Student: A single aspartate gathers a cluster of hydrogen bonds from the antibody's light chain at this site. The target is a type II toxin-antitoxin system RelE/ParE family toxin from Flavobacteriales, and the binder is an Fv, numbered sequentially along each chain.

The target is: MVERLEIAYSRKFVHSLDSQLNILFREGILNRIDRAEEMVGEVYEFIENNLDKAVDTPEKVHVAEKKYLRYMVNDKITWFFFFKQEVGKVIMNHVLNNQSPDFSEL

The starting design is: VH: EVKLVESGGGLVQPGGSRKLSCAASGFTFSKYSMAWVRQAPGKGPEWVAFILYTGTVKYYADTVTGRFTISRENAKNTLYLEMSSLRSEDTAMYYCARVSLTEVSPYDLNYWGQGTSVTVSS VL: DVVMTQTPLSLPVSLGDQASISCRSSQSLVQTFLSSLPHWYLQKPGQSPKLLIYKVSNRFSGVPDRFSGSGSGTDFTLKISRVEAEDLGVYFCSQFHYYGYTFGGGTKLEIK

In silico complex, binder last:
Amino acid sequence: MVERLEIAYSRKFVHSLDSQLNILFREGILNRIDRAEEMVGEVYEFIENNLDKAVDTPEKVHVAEKKYLRYMVNDKITWFFFFKQEVGKVIMNHVLNNQSPDFSEL
Amino acid sequence: EVKLVESGGGLVQPGGSRKLSCAASGFTFSKYSMAWVRQAPGKGPEWVAFILYTGTVKYYADTVTGRFTISRENAKNTLYLEMSSLRSEDTAMYYCARVSLTEVSPYDLNYWGQGTSVTVSS
Amino acid sequence: DVVMTQTPLSLPVSLGDQASISCRSSQSLVQTFLSSLPHWYLQKPGQSPKLLIYKVSNRFSGVPDRFSGSGSGTDFTLKISRVEAEDLGVYFCSQFHYYGYTFGGGTKLEIK
């Protein structure tokens, strides 16, 4: 059973989420702001309900965060939510996708 | 017609607490993100807090972080601002405002309430 | 954070004049899903602010066509082609940036 942790979202997380939403726009997956806001809400709900499914970040992945959550956007696009854990709290810090060879095995 | 009505203001002593309400009508409240904006006498507007349409994600200006809490009850069409540890610099007219959904990334505050005044004075 | 700087602070006009109000951002603005191009508001005496122009140049519902907006990058302008008495008040530019808002300091449009 996962302990209850306070979850904080950094400015870097929000910036990287914005970058990922714009990628979905260029891919034709996302074309409306109300759908983007709905997806953002789904992402936050997923993080809050699935923190117990986090795994250790492999050393070959060039991020400082020691843990991540895997989120399937669709059959081709997966997002990774990288976070660090402090006493009693988690800081969501980075959103990346599976377009890098370093992330293809995650 | 879109209507936003703030209430709960008044005179409060430094260090005190106050809970503001914003009653919404004329639109589907649960579809819209909302914000609180305040305006001190003789000054321009200052954003205070943002809440996503679901109520799950909240953002605060640095000046109020840790002291104010934004919340909403979608079933009651009501937005709230809980204020604690109030200081003289929190004296302002407090407005609730609706965030636009009509175009890619507009986020304009397309409707504002009339405001409720909070005065922090000893 | 993005800082919005308005000029002039006060703009005295005669009725029927053209008026031009400038808003400059501290960094170049590009629209993304979580960062907007600027909006313009009018606050008449004793009233709350009201939206005039969203996303640089789009007039909000009910806003007369004598109001127009333009600009890109760091420089944005609101123009009023023929000032009427009901246009008097304080004009603010504003920008949404990663779930926060910044406002310019305001420009008071007033009669000479």
């Amino acid at each position: 059973m996962v302990e209850r942790l306070e979850i904080a979202y950094s400015r870097k997380f929000v910036h990287s989420l914005d970058s990922q939403l714009n990628i979905l726009f260029r891919e034709g997956i996302l074309n409306r702001i109300d759908r983007a806001e709905e997806m953002v809400g789904e992402v936050y709900e997923f993080i809050e309900n699935n923190l117990d499914k986090a795994v250790d970040t492999p050393e070959k992945v060039h991020v400082a965060e020691k843990k991540y959550l895997r989120y399937m956007v669709n059959d081709k696009i997966t997002w990774f939510f990288f976070f660090k854990q402090e006493v009693g709290k988690v800081i969501m810090n980075h959103v990346l996708n599976n377009q890098s060879p370093d992330f293809s095995e995650l | 017609e879109v209507k936003l009505v703030e209430s709960g203001g008044g005179l409060v002593q430094p260090g005190g607490s106050r809970k503001l309400s914003c009653a919404a009508s004329g639109f589907t409240f649960s579809k819209y993100s909302m914000a609180w904006v305040r305006q001190a006498p003789g000054k321009g507007p200052e954003w205070v807090a943002f809440i996503l349409y679901t109520g799950t994600v909240k953002y605060y200006a640095d000046t109020v972080t840790g002291r104010f809490t934004i919340s909403r009850e979608n079933a009651k069409n009501t937005l709230y601002l809980e204020m604690s540890s109030l200081r003289s610099e929190d004296t302002a007219m407090y407005y609730c405002a609706r965030v636009s959904l009509t175009e890619v990334s507009p986020y304009d505050l397309n409707y504002w309430g009339q405001g409720t005044s909070v005065t922090v004075s000893s | 954070d993005v800082v919005m700087t308005q000029t002039p602070l006060s703009l005295p006009v005669s009725l029927g004049d053209q008026a031009s109000i400038s808003c400059r951002s501290s960094q170049s603005l590009v629209q993304t899903f979580l960062s907007s191009l600027p909006h313009w508001y009018l606050q008449k005496p004793g009233q709350s602010p009201k939206l005039l122009i969203y996303k640089v140049s789009n007039r909000f519902s009910g806003v007369p066509d004598r109001f127009s907006g333009s600009g890109s990058g760091t420089d944005f302008t609101l123009k009023i082609s023929r000032v009427e008495a009901e246009d008097l008040g304080v004009y603010f530019c504003s920008q949404f940036h990663y779930y926060g808002y910044t406002f310019g300091g305001g420009t008071k449009l007033e009669i000479k």

How do the two meet?

Tutor: Every structure and binding effect here comes from computer models of the interface, not from measurement. That aspartate is target Asp18, on a mostly helical surface. It hydrogen bonds to light Thr32, light Tyr98 and the backbone of light Phe33 and Leu34. Heavy CDR2 lies against target Glu37 and Tyr44, while heavy CDR3 reaches target Ile33. Each mutant is compared with its parent, the best design so far.

Student: Does heavy V57P reduce binding to the target?

Tutor: No, it increases predicted binding, and this mutant becomes the parent. Heavy Val57, in CDR2, rests on target Tyr44. Proline keeps that contact and also reaches target Tyr9, although light Tyr98 loses its hydrogen bond to target Asp18. Proline rings often sit well against aromatic side chains, and a stiffer loop may also help.

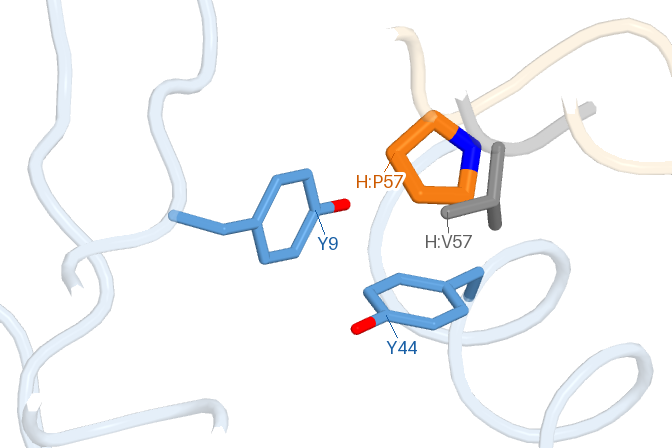
Heavy V57P beside target Tyr9 and Tyr44, with the old side chain gray, the new one orange and target residues blue. Dashes in these pictures mark polar contacts in a single prediction; the text goes by what most predictions agree on, which may be fewer bonds.

Student: Should heavy Y107S be avoided?

Tutor: Yes, predicted binding drops sharply. Heavy Tyr107, in CDR3, only grazes target Glu37, yet with serine the antibody has no reliable placement on the target. So light a contact hardly explains the loss. The ring may support the shape of its loop.

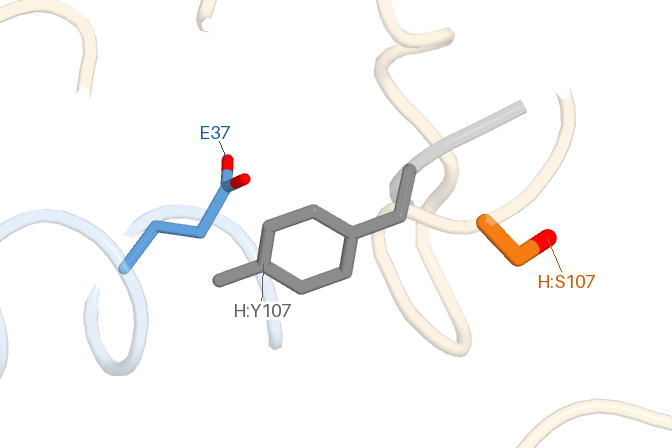
Heavy Y107S near target Glu37.

Student: Rate heavy L52I, Y53D, L101G and T102Q together as positive, negative or null for affinity.

Tutor: Strongly negative, by prediction. In the parent, heavy Leu52 and Tyr53 in CDR2 skim the helix around target Gly41. In CDR3, heavy Leu101 leans on target Glu37 and heavy Thr102 brushes target Ile33. The mutant gives no trustworthy complex. Aspartate near target Glu37 and Glu38 could be repelled, and glycine removes a packing side chain, but no one change can be blamed.

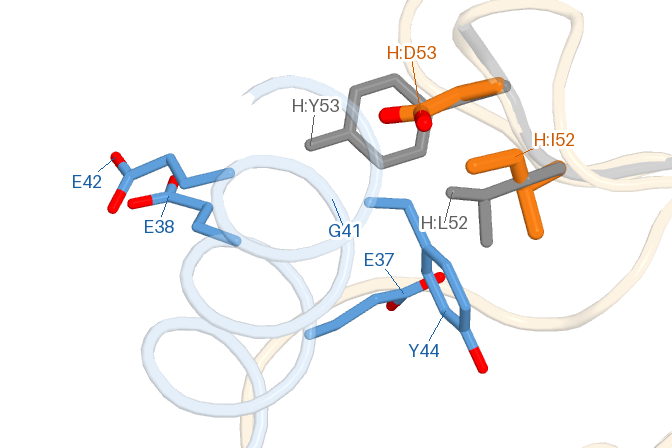
Heavy Y53D and L52I laid onto the parent's pose, with target Glu37, Glu38, Gly41, Glu42 and Tyr44.

Student: Evaluate the effect on affinity of heavy L101R and Y107F with light F33W and H97G.

Tutor: Computed affinity decreases greatly, and the binding mode becomes uncertain. Light Phe33, in CDR1, normally nestles among target Leu21, Asn22, Phe25, Leu30, Ile33 and Ala36, a largely hydrophobic patch where tryptophan may be too bulky. But the heavy changes also alter residues beside target Glu37, and light His97 in CDR3 just reaches target Arg11, so the cause is unresolved.

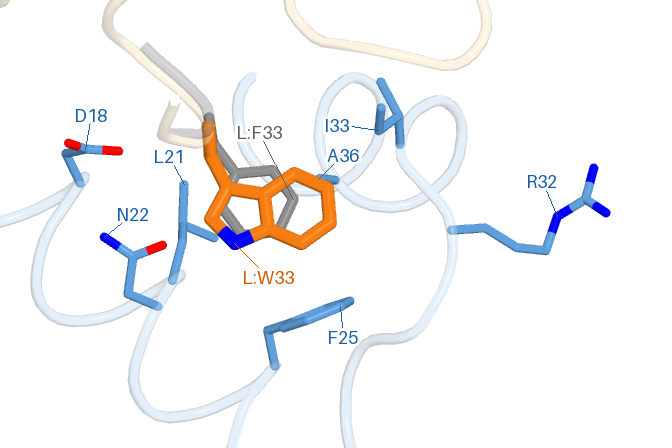
Light F33W among target Asp18, Leu21, Asn22, Phe25, Arg32, Ile33 and Ala36.

Student: How do heavy S33K, Y59M and E103I with light F33S change affinity?

Tutor: They probably lower it a great deal, as the model finds no convincing fit. Serine cannot fill the space of light Phe33. Methionine cannot replace the hydroxyl of heavy Tyr59, which hydrogen bonds to target Tyr44 while the residue lies on target Val14. Heavy Ser33 and Glu103 have only marginal contacts, with target Glu37 and Ile33 respectively. The lost aromatics are plausible causes, though neither is isolated.

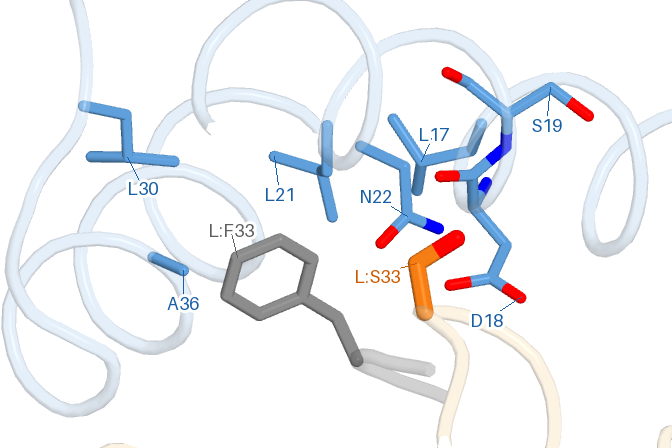
Light F33S laid onto the parent's pose, with target residues including Asp18, Leu21, Asn22, Leu30 and Ala36.

Student: Any binding benefit from light S35T?

Tutor: No predicted benefit and no harm, so the parent stays. Light Ser35, in CDR1, has no lasting contact with the target. Threonine just reaches target Asp18, and light Tyr98 regains its hydrogen bond there, without a discernible gain.

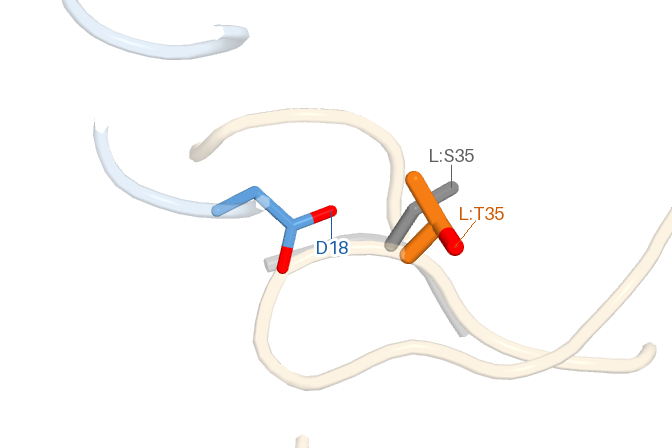
Light S35T near target Asp18.

Student: Does heavy P57S reduce binding?

Tutor: Yes, it severely reduces modelled binding. Proline sits against target Tyr9 and Tyr44, whereas serine leaves the complex poorly defined. Since valine also packs here, the position seems to prefer a nonpolar side chain that restricts the backbone.

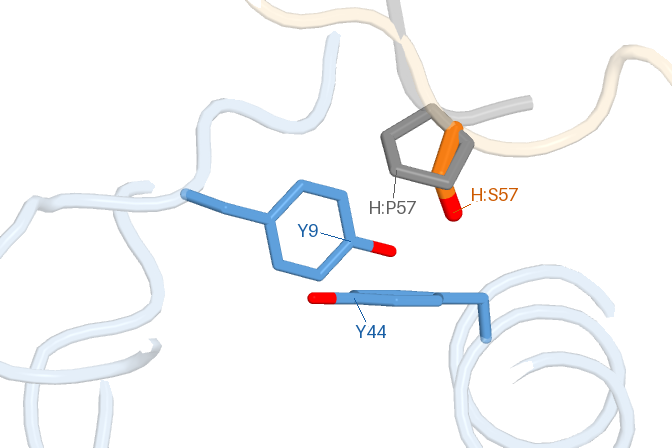
Heavy P57S beside target Tyr9 and Tyr44.

Student: Should light Y99W be avoided?

Tutor: Yes, binding is expected to drop steeply. Light Tyr99, in CDR3, lies against target Val14 and Tyr44. With tryptophan no dependable arrangement emerges, perhaps because the larger ring has too little room.

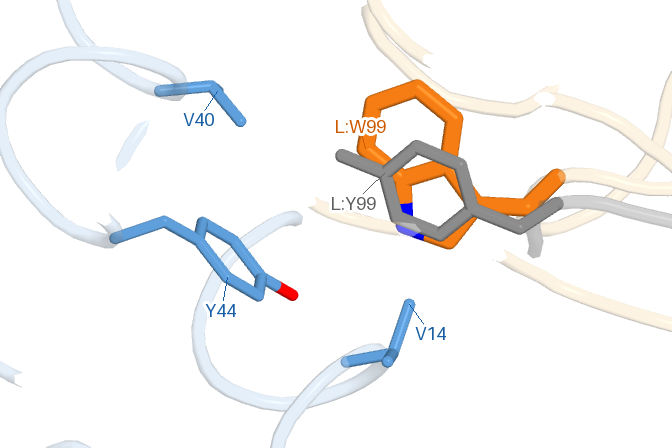
Light Y99W with target Val14, Val40 and Tyr44.

Student: Would you rate heavy Y32S positive, negative or null?

Tutor: Null, most likely, in the predictions, and it is not kept. Neither side chain at this CDR1 position holds a contact with the target, which may be why the ring is dispensable.

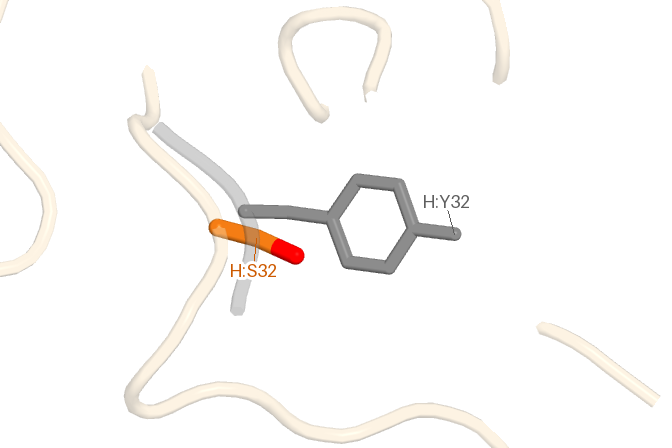
Heavy Y32S, with no target residue close enough to draw.

Student: Evaluate the effect of heavy S100Y on affinity.

Tutor: There is no discernible effect on computed affinity, so the parent stands. Heavy Ser100, in CDR3, brushes target Glu37, while tyrosine finds no steady partner. Heavy Leu101 gains contact with target Ile33 and Asp34, and heavy Glu103 with target Arg32, but extra contacts do not necessarily make a better design.

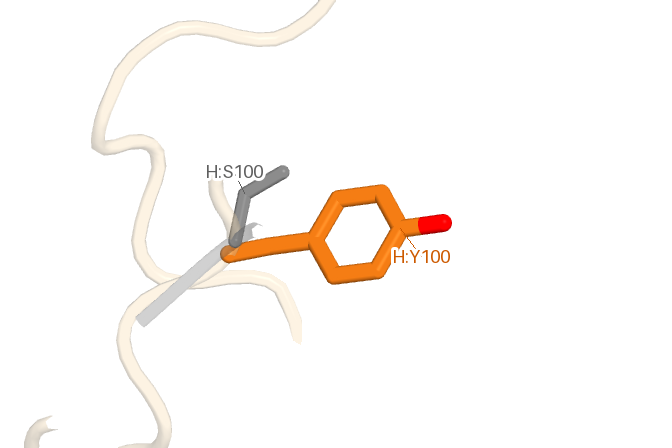
Heavy S100Y, with no target residue within drawing range.

Student: How does heavy Y107L change affinity?

Tutor: It probably lowers it, according to the model. Leucine loses tyrosine's faint contact with target Glu37, and light Leu34 comes off target Leu17. The penalty is smaller than with serine, suggesting that hydrophobic bulk replaces part of what tyrosine provides.

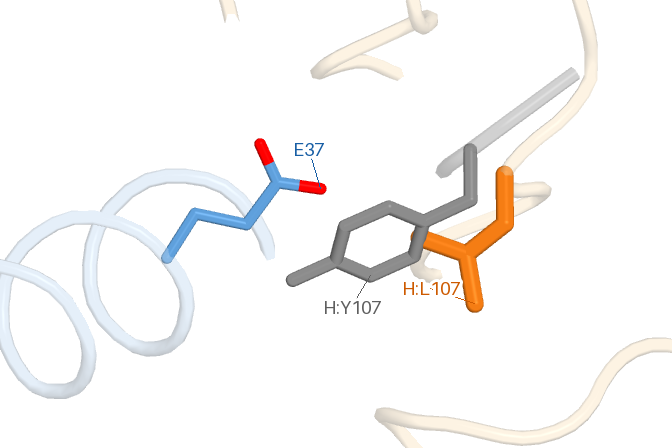
Heavy Y107L near target Glu37.

Student: Any binding benefit from light Y99Q?

Tutor: Yes, a large predicted benefit, and this is the new parent. Glutamine keeps tyrosine's packing against target Val14 and Tyr44 and adds a hydrogen bond to that Tyr44. A slim, flexible amide seems to suit this spot better than either ring. The heavy contacts rearrange too. Heavy Leu52 gains target Glu37 and Glu38, and heavy Tyr53 gains target Asp34, while heavy Pro57 leaves target Tyr9 and Tyr44, and heavy Thr56 leaves target Glu48. The gain may therefore reach beyond the new bond.

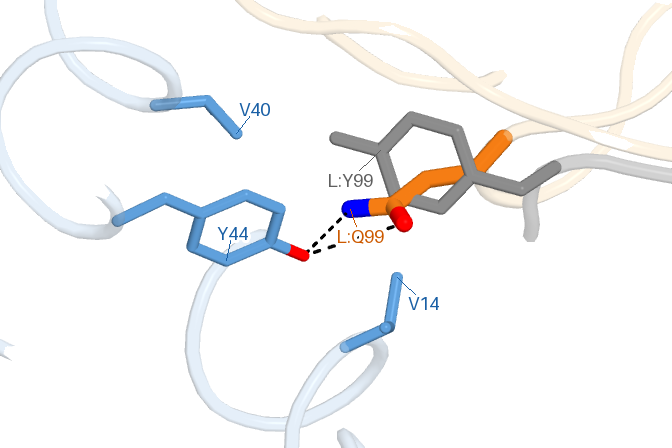
Light Y99Q with target Val14, Val40 and Tyr44.

Student: Do heavy Y53F, T56R, L101F and E103K together reduce binding?

Tutor: Yes, predicted binding falls a long way, and the antibody shifts on the target. Heavy Phe53 lacks the hydroxyl that bonds to target Glu38. Heavy Phe101 only skims target Asp34 and Glu37, where leucine packs against both and target Ile33. Heavy Tyr59 trades a hydrogen bond to target Glu37 for one to target Tyr44, and heavy Lys103 stays on target Ile33. Heavy Arg56 forms a salt bridge with target Glu48, but that does not rescue the combination.

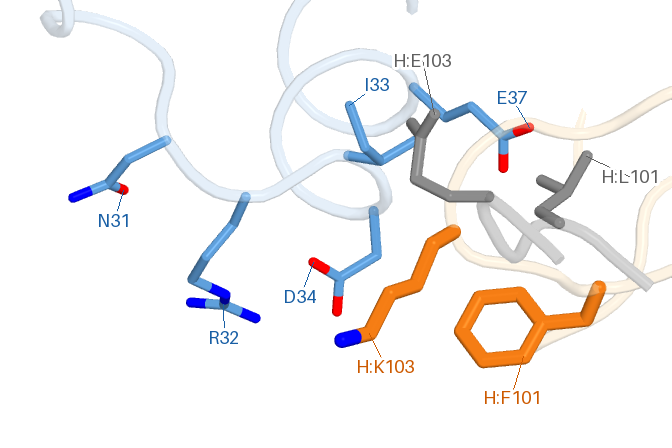
Heavy L101F and E103K with target Asn31, Arg32, Ile33, Asp34 and Glu37.

Student: Should heavy Y107E be avoided?

Tutor: Yes, modelled binding drops sharply. In this parent, heavy Tyr107 packs against target Ile33 and Glu37 and hydrogen bonds to the latter. Glutamate holds neither, plausibly because it lacks the ring and brings a like charge near target Glu37. The antibody shifts, and heavy Leu52 and Tyr53 lose the contacts they gain with light Y99Q.

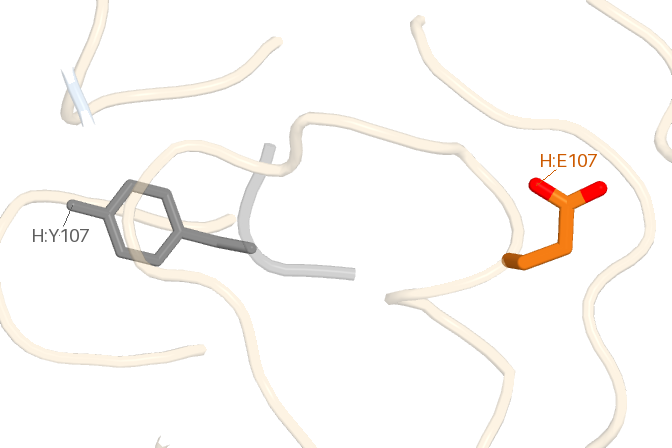
Heavy Y107E, with the parent laid onto the mutant's pose and no target residue close enough to draw.

Student: Rate heavy T56P and E103M with light G100E and Y101W for affinity.

Tutor: Positive, the model predicts, and this mutant becomes the parent. Light Glu100, in CDR3, forms a salt bridge with target Arg11 that glycine cannot offer. Heavy Met103 lies on target Ile33 as glutamate does, but is a more natural partner for a hydrophobic residue. Heavy Pro56, like threonine, only grazes target Gly41, and light position 101 stays out of steady contact. Heavy Leu101 gives up target Glu37 and gains a backbone-to-backbone hydrogen bond with target Asp34. The changes arrive together, so none earns the credit alone.

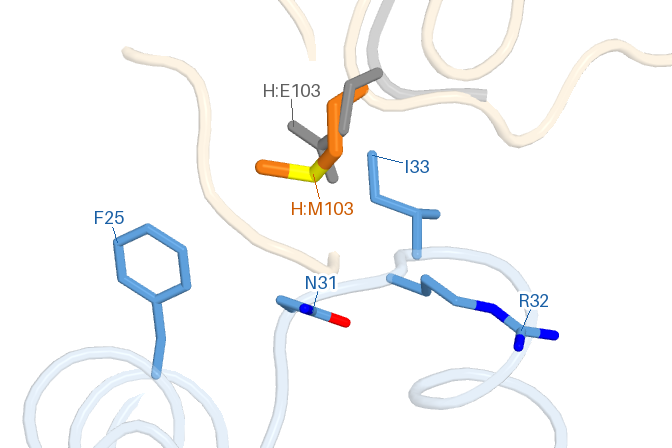
Heavy E103M with target Phe25, Asn31, Arg32 and Ile33.

Student: Evaluate the effect of heavy L101F by itself.

Tutor: Predicted affinity decreases, so leucine stays. Phenylalanine still covers target Ile33 and Asp34 and adds target Glu37, but the backbone hydrogen bond to target Asp34 disappears. The ring may keep the loop from seating closely.

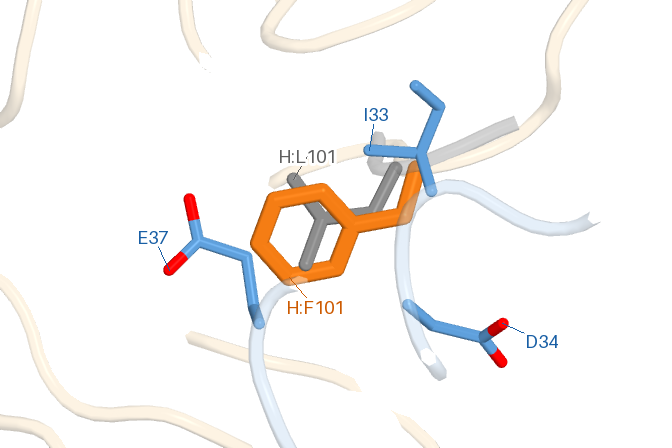
Heavy L101F with target Ile33, Asp34 and Glu37.

Student: Which design is best overall?

Tutor: The one carrying heavy T56P, V57P and E103M with light Y99Q, G100E and Y101W. It is predicted to bind far better than the start, with a confidently modelled interface.

Its sequence is: VH: EVKLVESGGGLVQPGGSRKLSCAASGFTFSKYSMAWVRQAPGKGPEWVAFILYTGPPKYYADTVTGRFTISRENAKNTLYLEMSSLRSEDTAMYYCARVSLTMVSPYDLNYWGQGTSVTVSS VL: DVVMTQTPLSLPVSLGDQASISCRSSQSLVQTFLSSLPHWYLQKPGQSPKLLIYKVSNRFSGVPDRFSGSGSGTDFTLKISRVEAEDLGVYFCSQFHYQEWTFGGGTKLEIK

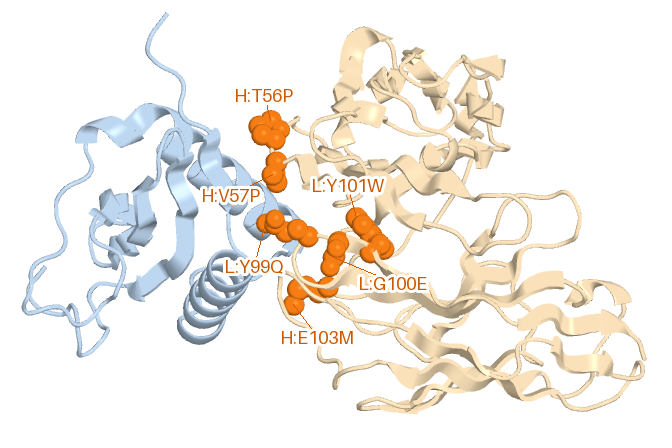
The whole final complex, with the target pale blue, the binder pale orange and side chains that differ from the start as orange spheres.

Student: So what does this target want from a binder?

Tutor: On the light chain, the predictions favor glutamine at 99, bonded to target Tyr44. The best design also keeps light Phe33 in the patch around target Leu21 and Phe25, and light Thr32, Leu34 and Tyr98 bonded to target Asp18, though none of these is changed alone.

On the heavy chain, they favor proline at 57, leucine at 101 against target Ile33 and Asp34, and tyrosine at 107. Heavy Tyr53, Tyr59 and Tyr107 all offer hydroxyls to the acidic pair, target Glu37 and Glu38. An acid at light 100 facing target Arg11 and methionine at heavy 103 on target Ile33 are favored only as part of a group.

The predictions argue against serine, leucine or glutamate at heavy 107, serine at heavy 57, phenylalanine at heavy 101 and tryptophan at light 99. At those last two positions, a slimmer side chain that allows a hydrogen bond fares better than a larger ring.